# Fitting an antibody to a MoaD/ThiS family protein

How does an antibody hold a protein tail that ends in glycines? With no side chains to grip at the tip, it must work with the backbone and the neighboring surface, where oily groups lie among charges. That is the problem posed by this MoaD/ThiS family protein from Chloroflexota.

Target sequence: MASGVAASGDEVCVMLVKVELLGDLGKSTEGGDKKVDIEVDEGITVGEVLERLGVTREQTWNAAMNGNLAYSTDIVTKDATLIVFPPIAGG

Starting antibody variable domains: VH: EVQLVQSGAEVKKPGESLNISCKASGYTFTSSFIAWVRQLPGKGLEWMGIIFPSDSDTRYSPSFQGQVTISADKSISTAYLQWRSLKASDSAVYYCARGLGDGSSEHLWGRGTLVTVSS VL: QSVLTQPPSVSGAPGQRVTISCAGSSSDPSAIDLIYWYQQLPGTAPKLLIYGNKKRASGVPDRFSGSKSGTSASLAITGLQAEDEADYYCQSYDFSYGFYIVFGTGTKVTVL

The predicted pose of the binder on its target:
């Protein structure tokens, strides 16, 4: 028995992810909220979280997860904080 | 044509207030942020802060928090940098700059606003 | 508290290659994950050269190139020309405390 197993039988392990959407990206969410806490299953990608929040593939964005640049295909870590912003050259 | 047109040079005395502007044209003002950048004489570029004009979300460099106010007026596509009380050490060139739109579009800086604060 | 460190100056003769490093601190290595490079000719506003680490801005000749390795990024100028004499800055973001912009310390390129 090398790995831990969730206590519940068929219950999927969920985790809370804190997301902040900068600029116009926040207008894509259901309430127009820029800061959203979302419960997701383990194994979800950054891109999938954003799609659930209404940020479509047609929108361009960059993300930072826990202070580090993250890509759409990166797996979201437990208790992650995501900052999502439009592709920006800083002046 | 995408442009950021900054207000003209300023000569002020310590203690005076100042509001300089950065008017955007040729793109959707709310689709990007405006950054303000200071360049002291003979020195490098220093980020002061940004504003996202869509909702006025404003982020300041720690060195400038409480020293200036950044704001925007969406109706005239203009961002502002404001001082309540200037110091001689505020003498510098101040640039506004816009981020890239679609990743291949022009990146744009204003020409800069020279601010001279002399006793 | 990100710092992007550049050499204060580099020099080369016409036709030579020069490189400008931009090093992030070990405490925030992500500061170099999305790098922009600017050229500032004397008396002018900065001009974007490179965005997204290696993509050249419109109108920038291909003798300018950006690259990234580990906690360091580089701008290379090949075929150095007199008009390349300018100040050069890298820029990135610091996400550790939200969304901060960080400029490099600047490098003066001198053409001999």
């Amino acid at each position: 028995m090398a790995s831990g197993v969730a206590a519940s039988g068929d219950e999927v392990c969920v985790m809370l992810v804190k997301v902040e959407l900068l600029g116009d990206l926040g207008k894509s969410t259901e309430g127009g909220d820029k800061k959203v806490d979302i419960e997701v299953d383990e194994g979800i990608t950054v891109g999938e979280v954003l799609e659930r929040l209404g940020v479509t593939r047609e929108q361009t964005w960059n993300a930072a997860m826990n202070g580090n640049l993250a890509y759409s295909t990166d797996i979201v870590t437990k208790d992650a904080t995501l900052i999502v912003f439009p592709p920006i050259a800083g002046g | 044509e995408v442009q950021l047109v900054q207000s003209g040079a300023e000569v002020k005395k310590p203690g005076e207030s100042l509001n300089i502007s950065c008017k955007a044209s040729g793109y959707t003002f709310t689709s990007s942020f405006i950054a303000w950048v200071r360049q002291l004489p003979g020195k490098g570029l220093e980020w002061m802060g940004i504003i996202f004009p869509s909702d006025s979300d404003t982020r300041y460099s720690p060195s400038f928090q409480g020293q200036v106010t950044i704001s925007a007026d969406k109706s005239i596509s203009t961002a502002y940098l404001q001082w309540r009380s200037l110091k001689a050490s505020d003498s510098a060139v101040y640039y506004c700059a816009r981020g890239l739109g679609d990743g291949s579009s022009e990146h744009l800086w204003g020409r800069g606003t020279l601010v001279t604060v002399s006793s | 508290q990100s710092v992007l460190t550049q050499p204060p100056s580099v020099s080369g003769a016409p036709g030579q290659r020069v490189t400008i490093s931009c090093a992030g601190s070990s405490s925030d290595p992500s500061a170099i994950d999305l790098i922009y490079w600017y050229q500032q000719l004397p008396g002018t506003a900065p001009k974007l050269l490179i965005y997204g680490n290696k993509k050249r801005a419109s109108g920038v000749p291909d003798r300018f190139s950006g690259s990234k390795s580990g906690t360091s990024a580089s701008l290379a100028i090949t075929g150095l020309q007199a008009e390349d004499e300018a100040d050069y800055y890298c820029q990135s973001y610091d996400f550790s405390y939200g969304f901060y912009i960080v400029f490099g310390t600047g490098t003066k390129v001198t053409v001999l």

All structures and binding effects here are computed, and none has been checked by experiment. Antibody residues carry H: for the heavy chain or L: for the light, target residues have no prefix, and numbering is sequential along each chain. Each trial modifies the incumbent, the best design so far.

## Alanine in place of H:Phe52, isoleucine in place of L:Leu34, leucine in place of L:Phe95

The starting antibody has no reliable modeled position on the target. What comes of removing two rings and reshaping a leucine?

Predicted binding is reduced, so the start remains the incumbent. Neither design offers dependable contacts to explain why.

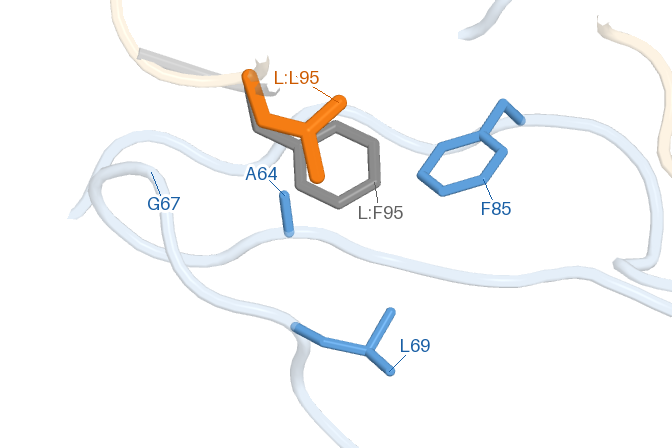
Leucine (orange, new) in place of L:Phe95 (gray, old), with target Ala64, Leu69 and Phe85 (blue). Dashes in these pictures mark polar contacts in a single prediction; some don't hold up in repeat predictions, and the text doesn't count them.

## Tyrosine in place of H:Phe33, aspartate in place of both H:Gly103 and L:Tyr97

With no contacts yet to guide us, what should we expect from a new hydroxyl and two acids?

The predicted gain is large, and all three replacements enter the incumbent. In a now well-defined complex, H:Tyr33 lies against Ile88 and hydrogen-bonds to the Ala89 backbone. Neither aspartate makes steady contact, so the tyrosine's hold on the tail is a plausible cause, though not an isolated one.

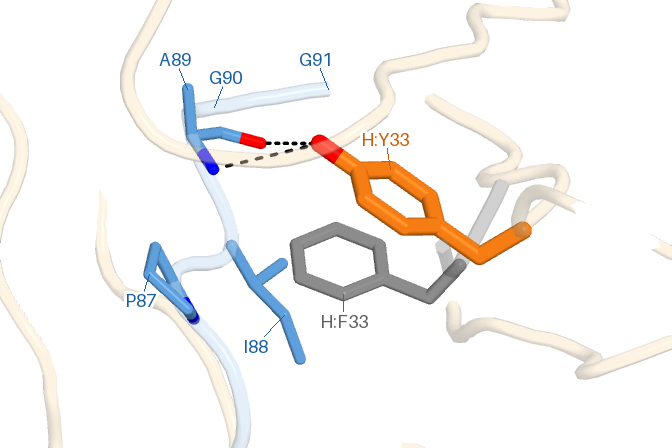
Tyrosine in place of H:Phe33, with target Pro87 through Gly91.

## Phenylalanine in place of H:Tyr33, glycine in place of L:Ser30

H:Tyr33 holds the tail from the first heavy loop, while L:Ser30 only grazes Leu69. Do their hydroxyls matter?

The pair is predicted to impair binding, and the antibody's placement becomes uncertain. Phenylalanine cannot supply the side-chain bond to Ala89, although glycine may also loosen its own loop.

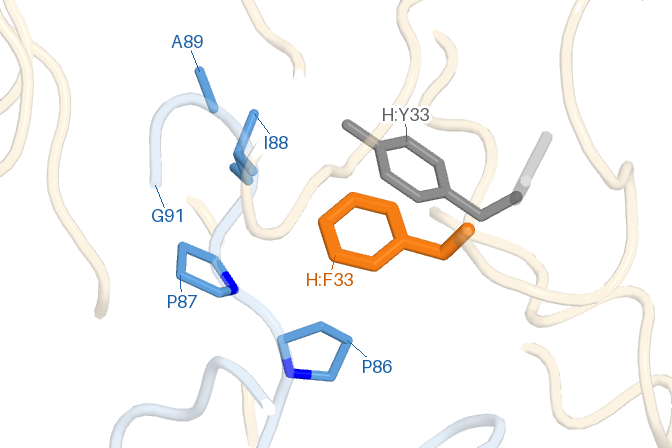
Phenylalanine in place of H:Tyr33, near target Ile88 and Ala89.

## Aspartate in place of H:Ser54, tyrosine in place of H:Arg59

In the second heavy loop, H:Ser54 hydrogen-bonds to Asp24, and H:Arg59 forms a salt bridge with Glu20 while resting on Leu22. How does a more negative loop fare?

It suffers a large predicted loss, leaving no trustworthy complex. Charge is a likely reason: the new aspartate would face another acid, and tyrosine cannot balance Glu20.

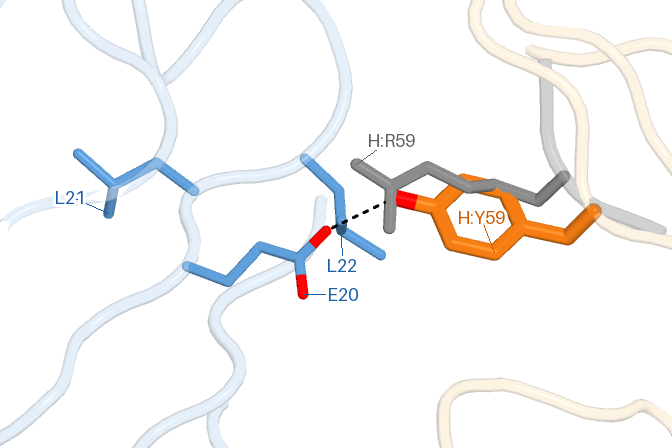
Tyrosine in place of H:Arg59, with target Glu20, Leu21 and Leu22.

## Serine in place of H:Asp57, lysine in place of L:Tyr93, threonine in place of L:Ile101

H:Asp57 pairs with Lys34. In the third light loop, L:Tyr93 contacts Phe85 and Ile88 and hydrogen-bonds to the latter's backbone, while L:Ile101 meets Ile88 and Gly90. Does the tail suit more polar neighbors?

Predicted binding is greatly reduced, with no settled arrangement. Breaking a salt bridge and bringing charge against hydrophobic side chains could both contribute.

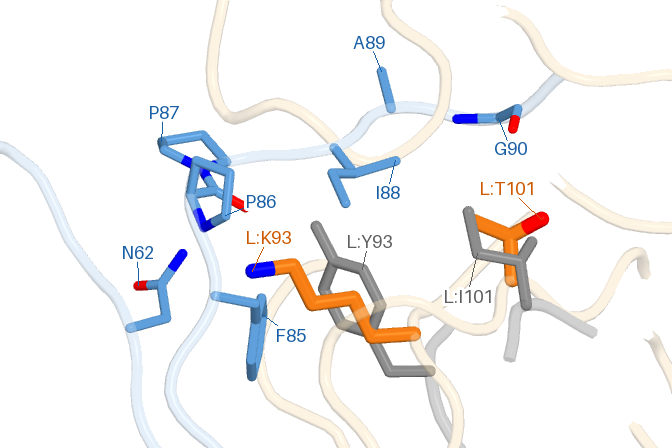
Lysine in place of L:Tyr93 and threonine in place of L:Ile101, overlaid on the incumbent's pose near target Phe85, Ile88 and Gly90.

## Asparagine in place of L:Asp28, arginine in place of L:Tyr93, tyrosine in place of L:Phe99

L:Asp28 brushes Asn68. L:Phe99 touches Leu22 and shares Phe85 and Ile88 with L:Tyr93. What do extra hydrogen-bond donors bring to this cluster?

They bring a large predicted loss and an unresolved interface. Burying arginine or a hydroxyl means stripping away water, a cost this patch may not repay.

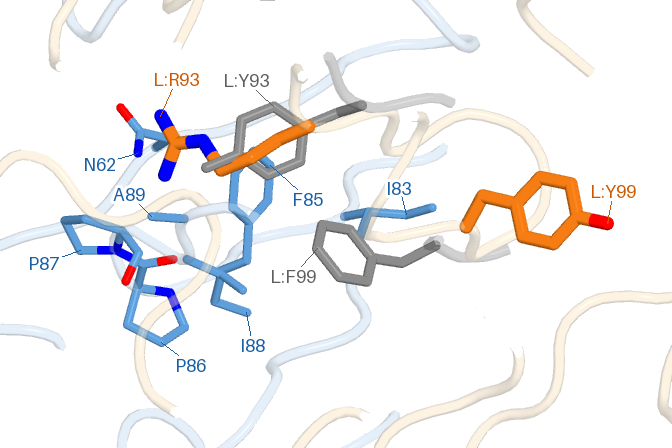
Arginine in place of L:Tyr93 and tyrosine in place of L:Phe99, overlaid on the incumbent's pose near target Ile83, Phe85 and Ile88.

## Tryptophan in place of both H:Tyr33 and L:Tyr93, serine in place of L:Asp28

Both tyrosines press against Ile88, whereas L:Asp28 is peripheral. What happens with larger rings?

The set is predicted to impair binding severely, and no clear fit emerges. Two indoles may crowd the tail, and neither would reproduce tyrosine's hydrogen-bond geometry.

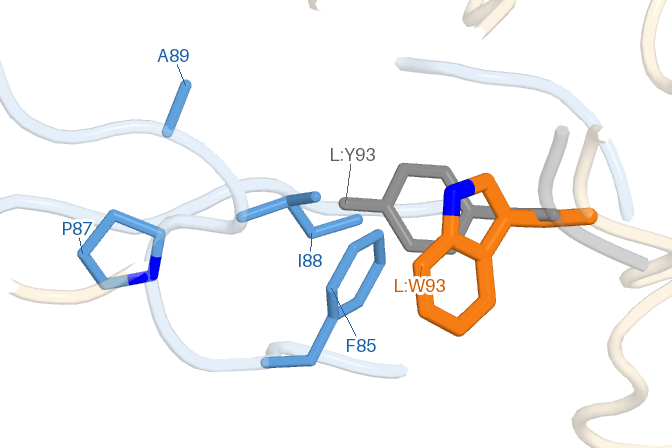
Tryptophan in place of L:Tyr93, beside target Phe85 and Ile88.

## Arginine in place of H:Tyr33, asparagine in place of L:Ser30, serine in place of L:Tyr93

The same tyrosines change, along with the serine skimming Leu69. Can polar side chains stand in for the rings around Ile88?

Predicted binding falls steeply, and the contacts cannot be assigned. Hydrogen-bonding capacity alone probably does not make up for the lost packing surface.

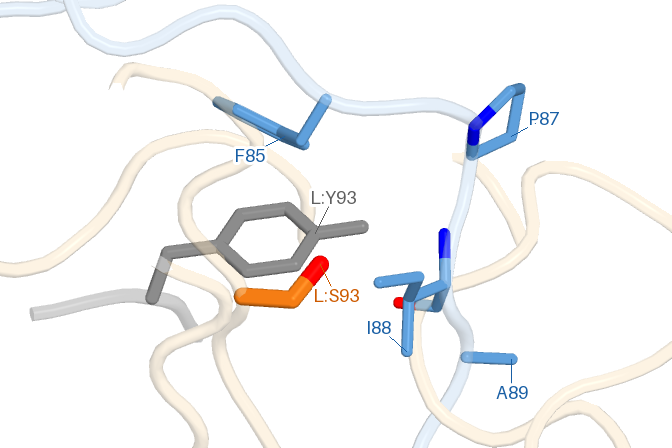
Serine in place of L:Tyr93, overlaid on the incumbent's pose near target Phe85 and Ile88.

## Proline in place of H:Phe52, glycine in place of H:Asp57, arginine in place of L:Leu34

H:Phe52 covers Gly23 and Pro86, H:Asp57 pairs with Lys34, and L:Leu34 rests against Asn62 and Leu69. What follows when backbone flexibility and charge change together?

A large predicted loss follows, without a credible placement. Proline and glycine may distort the heavy loop while removing its contacts, and arginine may sit poorly beside Leu69.

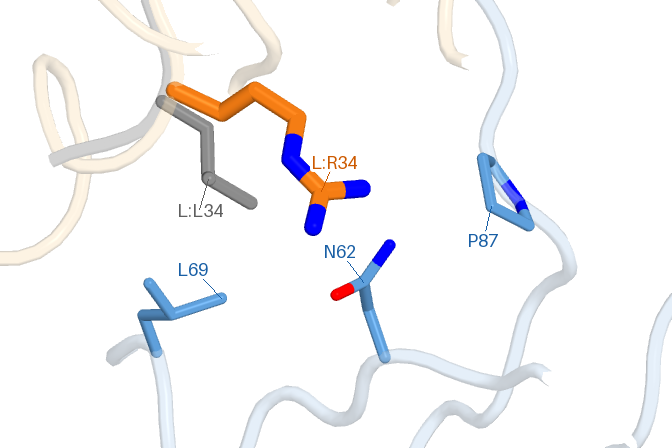
Arginine in place of L:Leu34, overlaid on the incumbent's pose near target Asn62 and Leu69.

## Valine in place of L:Asp33, threonine in place of L:Tyr93

L:Asp33 leans on Leu69, and L:Tyr93 spans Phe85 and Ile88. How do short, branched side chains compare?

Predicted binding is reduced, though the complex stays defined. Valine finds no steady partner, and threonine merely grazes Phe85, suggesting insufficient reach. L:Leu34 also loses Leu69, while H:Phe52 picks up Leu22 and H:Asp55 meets Lys34.

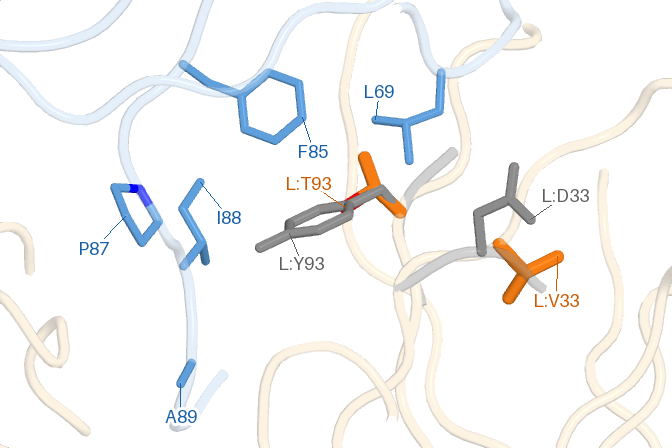
Threonine in place of L:Tyr93 and valine in place of L:Asp33, with target Leu69, Phe85 and Ile88.

## Serine in place of H:Tyr33, glutamine in place of H:Arg59, isoleucine in place of L:Leu34

These positions engage the tail, Glu20 and Leu69, respectively. Is it enough to keep a hydroxyl, a long polar arm and a hydrocarbon?

The result is a predicted loss with uncertain geometry. Serine is probably too short to do tyrosine's job, and neutral glutamine cannot form the salt bridge. Isoleucine's share is unknown.

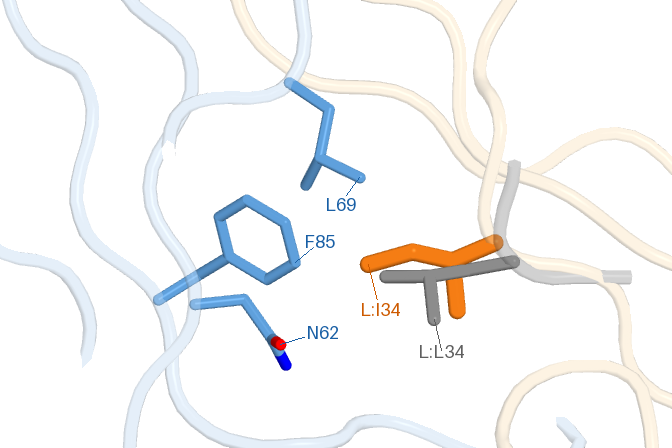
Isoleucine in place of L:Leu34, with target Asn62, Leu69 and Phe85.

## Leucine in place of both L:Ser30 and L:Phe99, phenylalanine in place of L:Leu34

L:Ser30 and L:Leu34 border Leu69, while L:Phe99 sits among Leu22, Phe85 and Ile88. Are hydrophobic shapes interchangeable here?

This combination is predicted to impair binding greatly and yields no reliable pose. It may overfill the space near Leu69 while leaving a gap near Ile88.

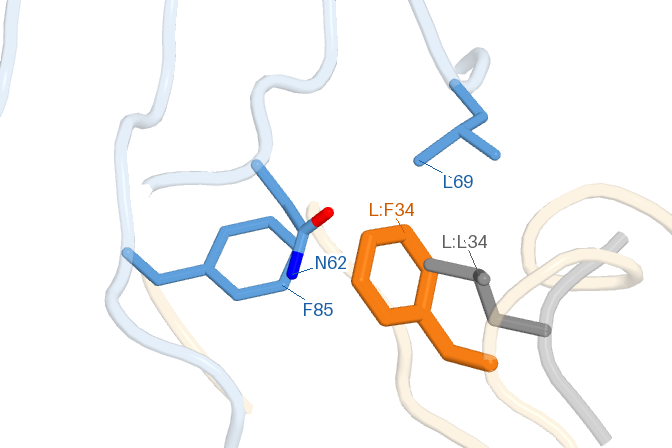
Phenylalanine in place of L:Leu34, overlaid on the incumbent's pose near target Asn62, Leu69 and Phe85.

## Phenylalanine in place of L:Tyr93, valine in place of L:Ile101

L:Tyr93 bonds to the Ile88 backbone, and L:Ile101 touches Ile88 and Gly90. What does trimming each side chain do?

Predicted binding is improved, and both replacements join the incumbent. L:Phe93 keeps Phe85 and Ile88 without the hydrogen bond, L:Val101 retains only Gly90, and H:Ser104 now bonds to the Pro87 backbone. The tail may settle better between smaller nonpolar neighbors, but neither replacement can claim the credit alone.

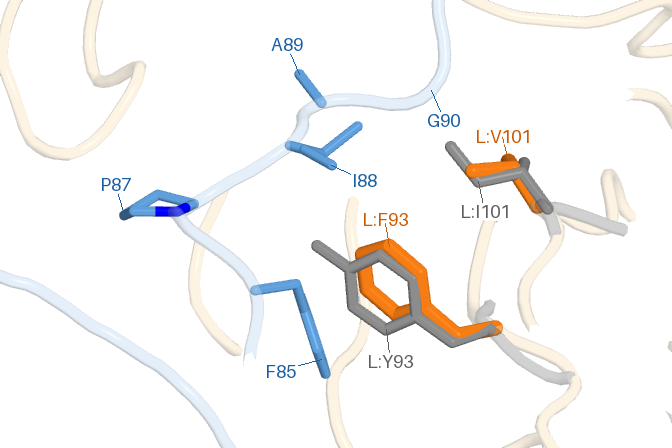
Phenylalanine in place of L:Tyr93 and valine in place of L:Ile101, with target Phe85, Ile88 and Gly90.

## Leucine in place of H:Phe52, tyrosine in place of L:Phe99

One ring covers Gly23 and Pro86, and the other meets Leu22, Phe85 and Ile88. How do these modest chemical changes play out?

The predicted loss is large, and the interface is no longer defined. Leucine lacks the flat face that may suit Gly23, while tyrosine could bury an unpaired hydroxyl.

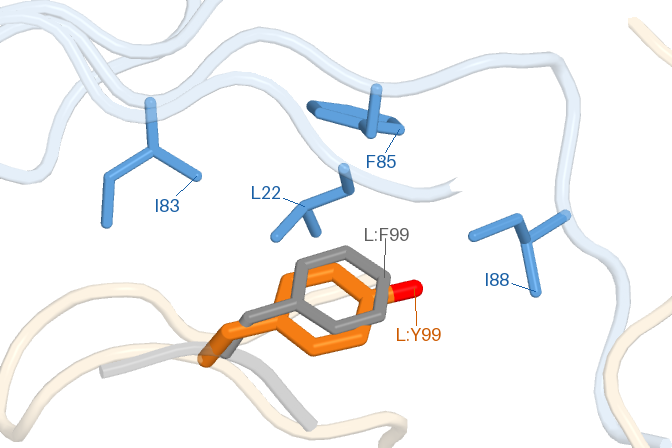
Tyrosine in place of L:Phe99, among target Leu22, Ile83, Phe85 and Ile88.

## Asparagine in place of L:Asp33, leucine in place of L:Phe95, threonine in place of L:Ser96

L:Asp33 now only skims Leu69, L:Phe95 contacts Ala64, Gly67 and Phe85, and L:Ser96 has no steady partner. How does this flank respond?

Predicted binding is reduced. Leucine trades Gly67 for Leu69, asparagine brushes Leu69 and Tyr71, and threonine grazes Gly67. The cost may lie elsewhere, since H:Asp57 stops packing against Lys34 and H:Ser104 loses its backbone bond.

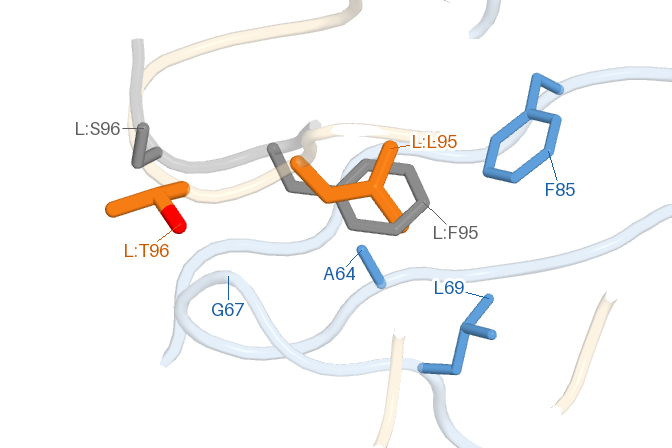
Leucine in place of L:Phe95 and threonine in place of L:Ser96, with target Ala64, Gly67, Leu69 and Phe85.

## Phenylalanine in place of H:Tyr33, leucine in place of H:Phe52, glutamate in place of H:Arg59

The old residues bond to Ala89, cover Pro86 and pair with Glu20, respectively. What happens when two shrink and the third reverses charge?

Predicted binding drops sharply, with no dependable orientation. Repulsion from Glu20 plausibly compounds the loss of a hydroxyl and a ring.

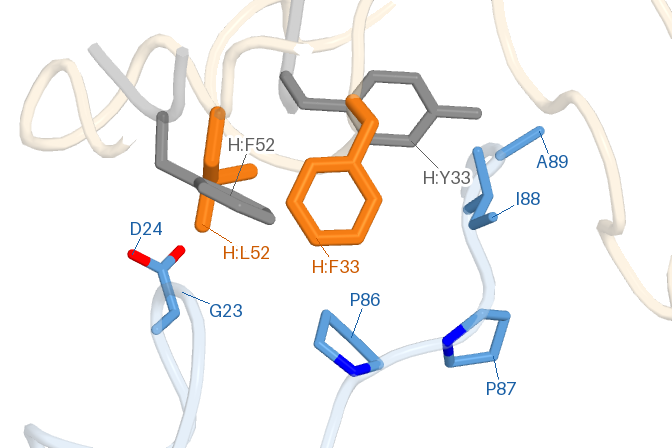
Phenylalanine in place of H:Tyr33 and leucine in place of H:Phe52, with target Gly23, Pro86, Ile88 and Ala89.

## Serine in place of H:His107, leucine in place of L:Phe93

H:His107, in the third heavy loop, lies against Ala89 and Gly91, while L:Phe93 meets Phe85 and Ile88. Can smaller residues serve?

They are predicted to impair binding strongly. Leucine keeps its predecessor's partners, but serine scarcely reaches Gly91. Although H:Asp55 gains contact with Lys34, H:Ile50 loses Ile88, and H:Trp47 and H:Ser104 lose their bonds to the tail backbone, suggesting a generally looser hold.

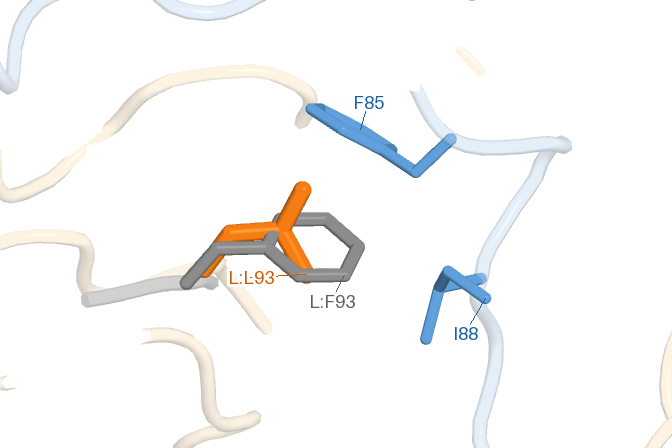
Leucine in place of L:Phe93, beside target Phe85 and Ile88.

## Glycine in place of H:Ser32, leucine in place of L:Phe95

H:Ser32 makes no steady contact, and L:Phe95 still touches Ala64, Gly67 and Phe85. How does leucine fare in this company?

The pair is predicted to improve binding, and both are kept. Leucine again exchanges Gly67 for Leu69, glycine stays off the target, and H:Asp103 reaches Thr60. Yet H:Trp47 and H:Ser104 lose their backbone bonds and L:Val101 leaves Gly90, so contacts do not fully explain the gain. The same leucine appeared in earlier predicted losses, so its context seems to matter.

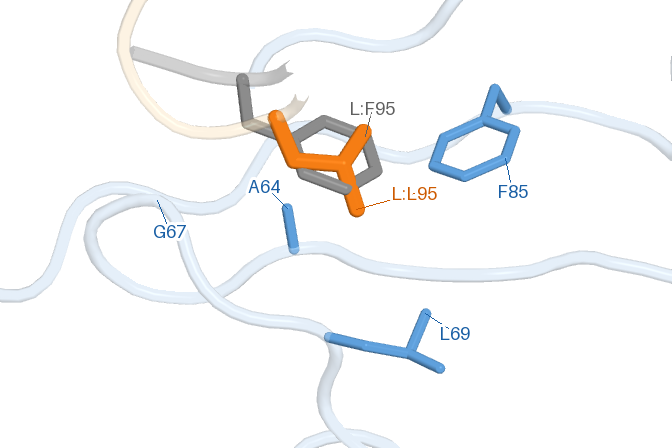
Leucine in place of L:Phe95, with target Ala64, Gly67, Leu69 and Phe85.

## The replacements carried forward

This last incumbent is the best overall, with a confidently modeled interface and a large predicted gain over the start. Its new residues are H:Gly32, H:Tyr33, H:Asp103, L:Phe93, L:Leu95, L:Asp97 and L:Val101.

Final sequence: VH: EVQLVQSGAEVKKPGESLNISCKASGYTFTSGYIAWVRQLPGKGLEWMGIIFPSDSDTRYSPSFQGQVTISADKSISTAYLQWRSLKASDSAVYYCARGLGDDSSEHLWGRGTLVTVSS VL: QSVLTQPPSVSGAPGQRVTISCAGSSSDPSAIDLIYWYQQLPGTAPKLLIYGNKKRASGVPDRFSGSKSGTSASLAITGLQAEDEADYYCQSFDLSDGFYVVFGTGTKVTVL

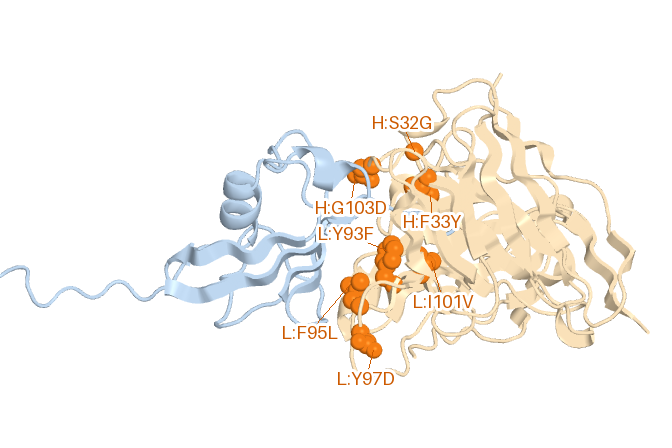
The final complex, with the target pale blue, the antibody pale orange and side chains that differ from the start as orange spheres.

What, then, does this target want? The predictions favor a tail held by both packing and backbone hydrogen bonds. H:Tyr33 bonds to Ala89, L:Gln91 to Ile88 and Gly90, and the framework residues L:Tyr38 and H:Trp109 to Gly90 and Gly91, respectively, while H:His107 rests against Ala89.

Around Phe85 and Ile88, they favor nonpolar rings, L:Phe93 and L:Phe99, with L:Leu34 and L:Leu95 reaching Leu69 and H:Phe52 covering Gly23 and Pro86. The polar edge calls for matching partners: H:Arg59 for Glu20, neutral H:Ser54 for Asp24, and H:Asp55 and H:Asp57 for Lys34.

Because replacements always came in groups, the cautions are inferences. The predictions disfavor charged or more polar groups in the hydrophobic cluster, enlarging or removing the rings around Ile88, giving up the H:Tyr33 hydroxyl, and setting acids opposite Glu20 or Asp24.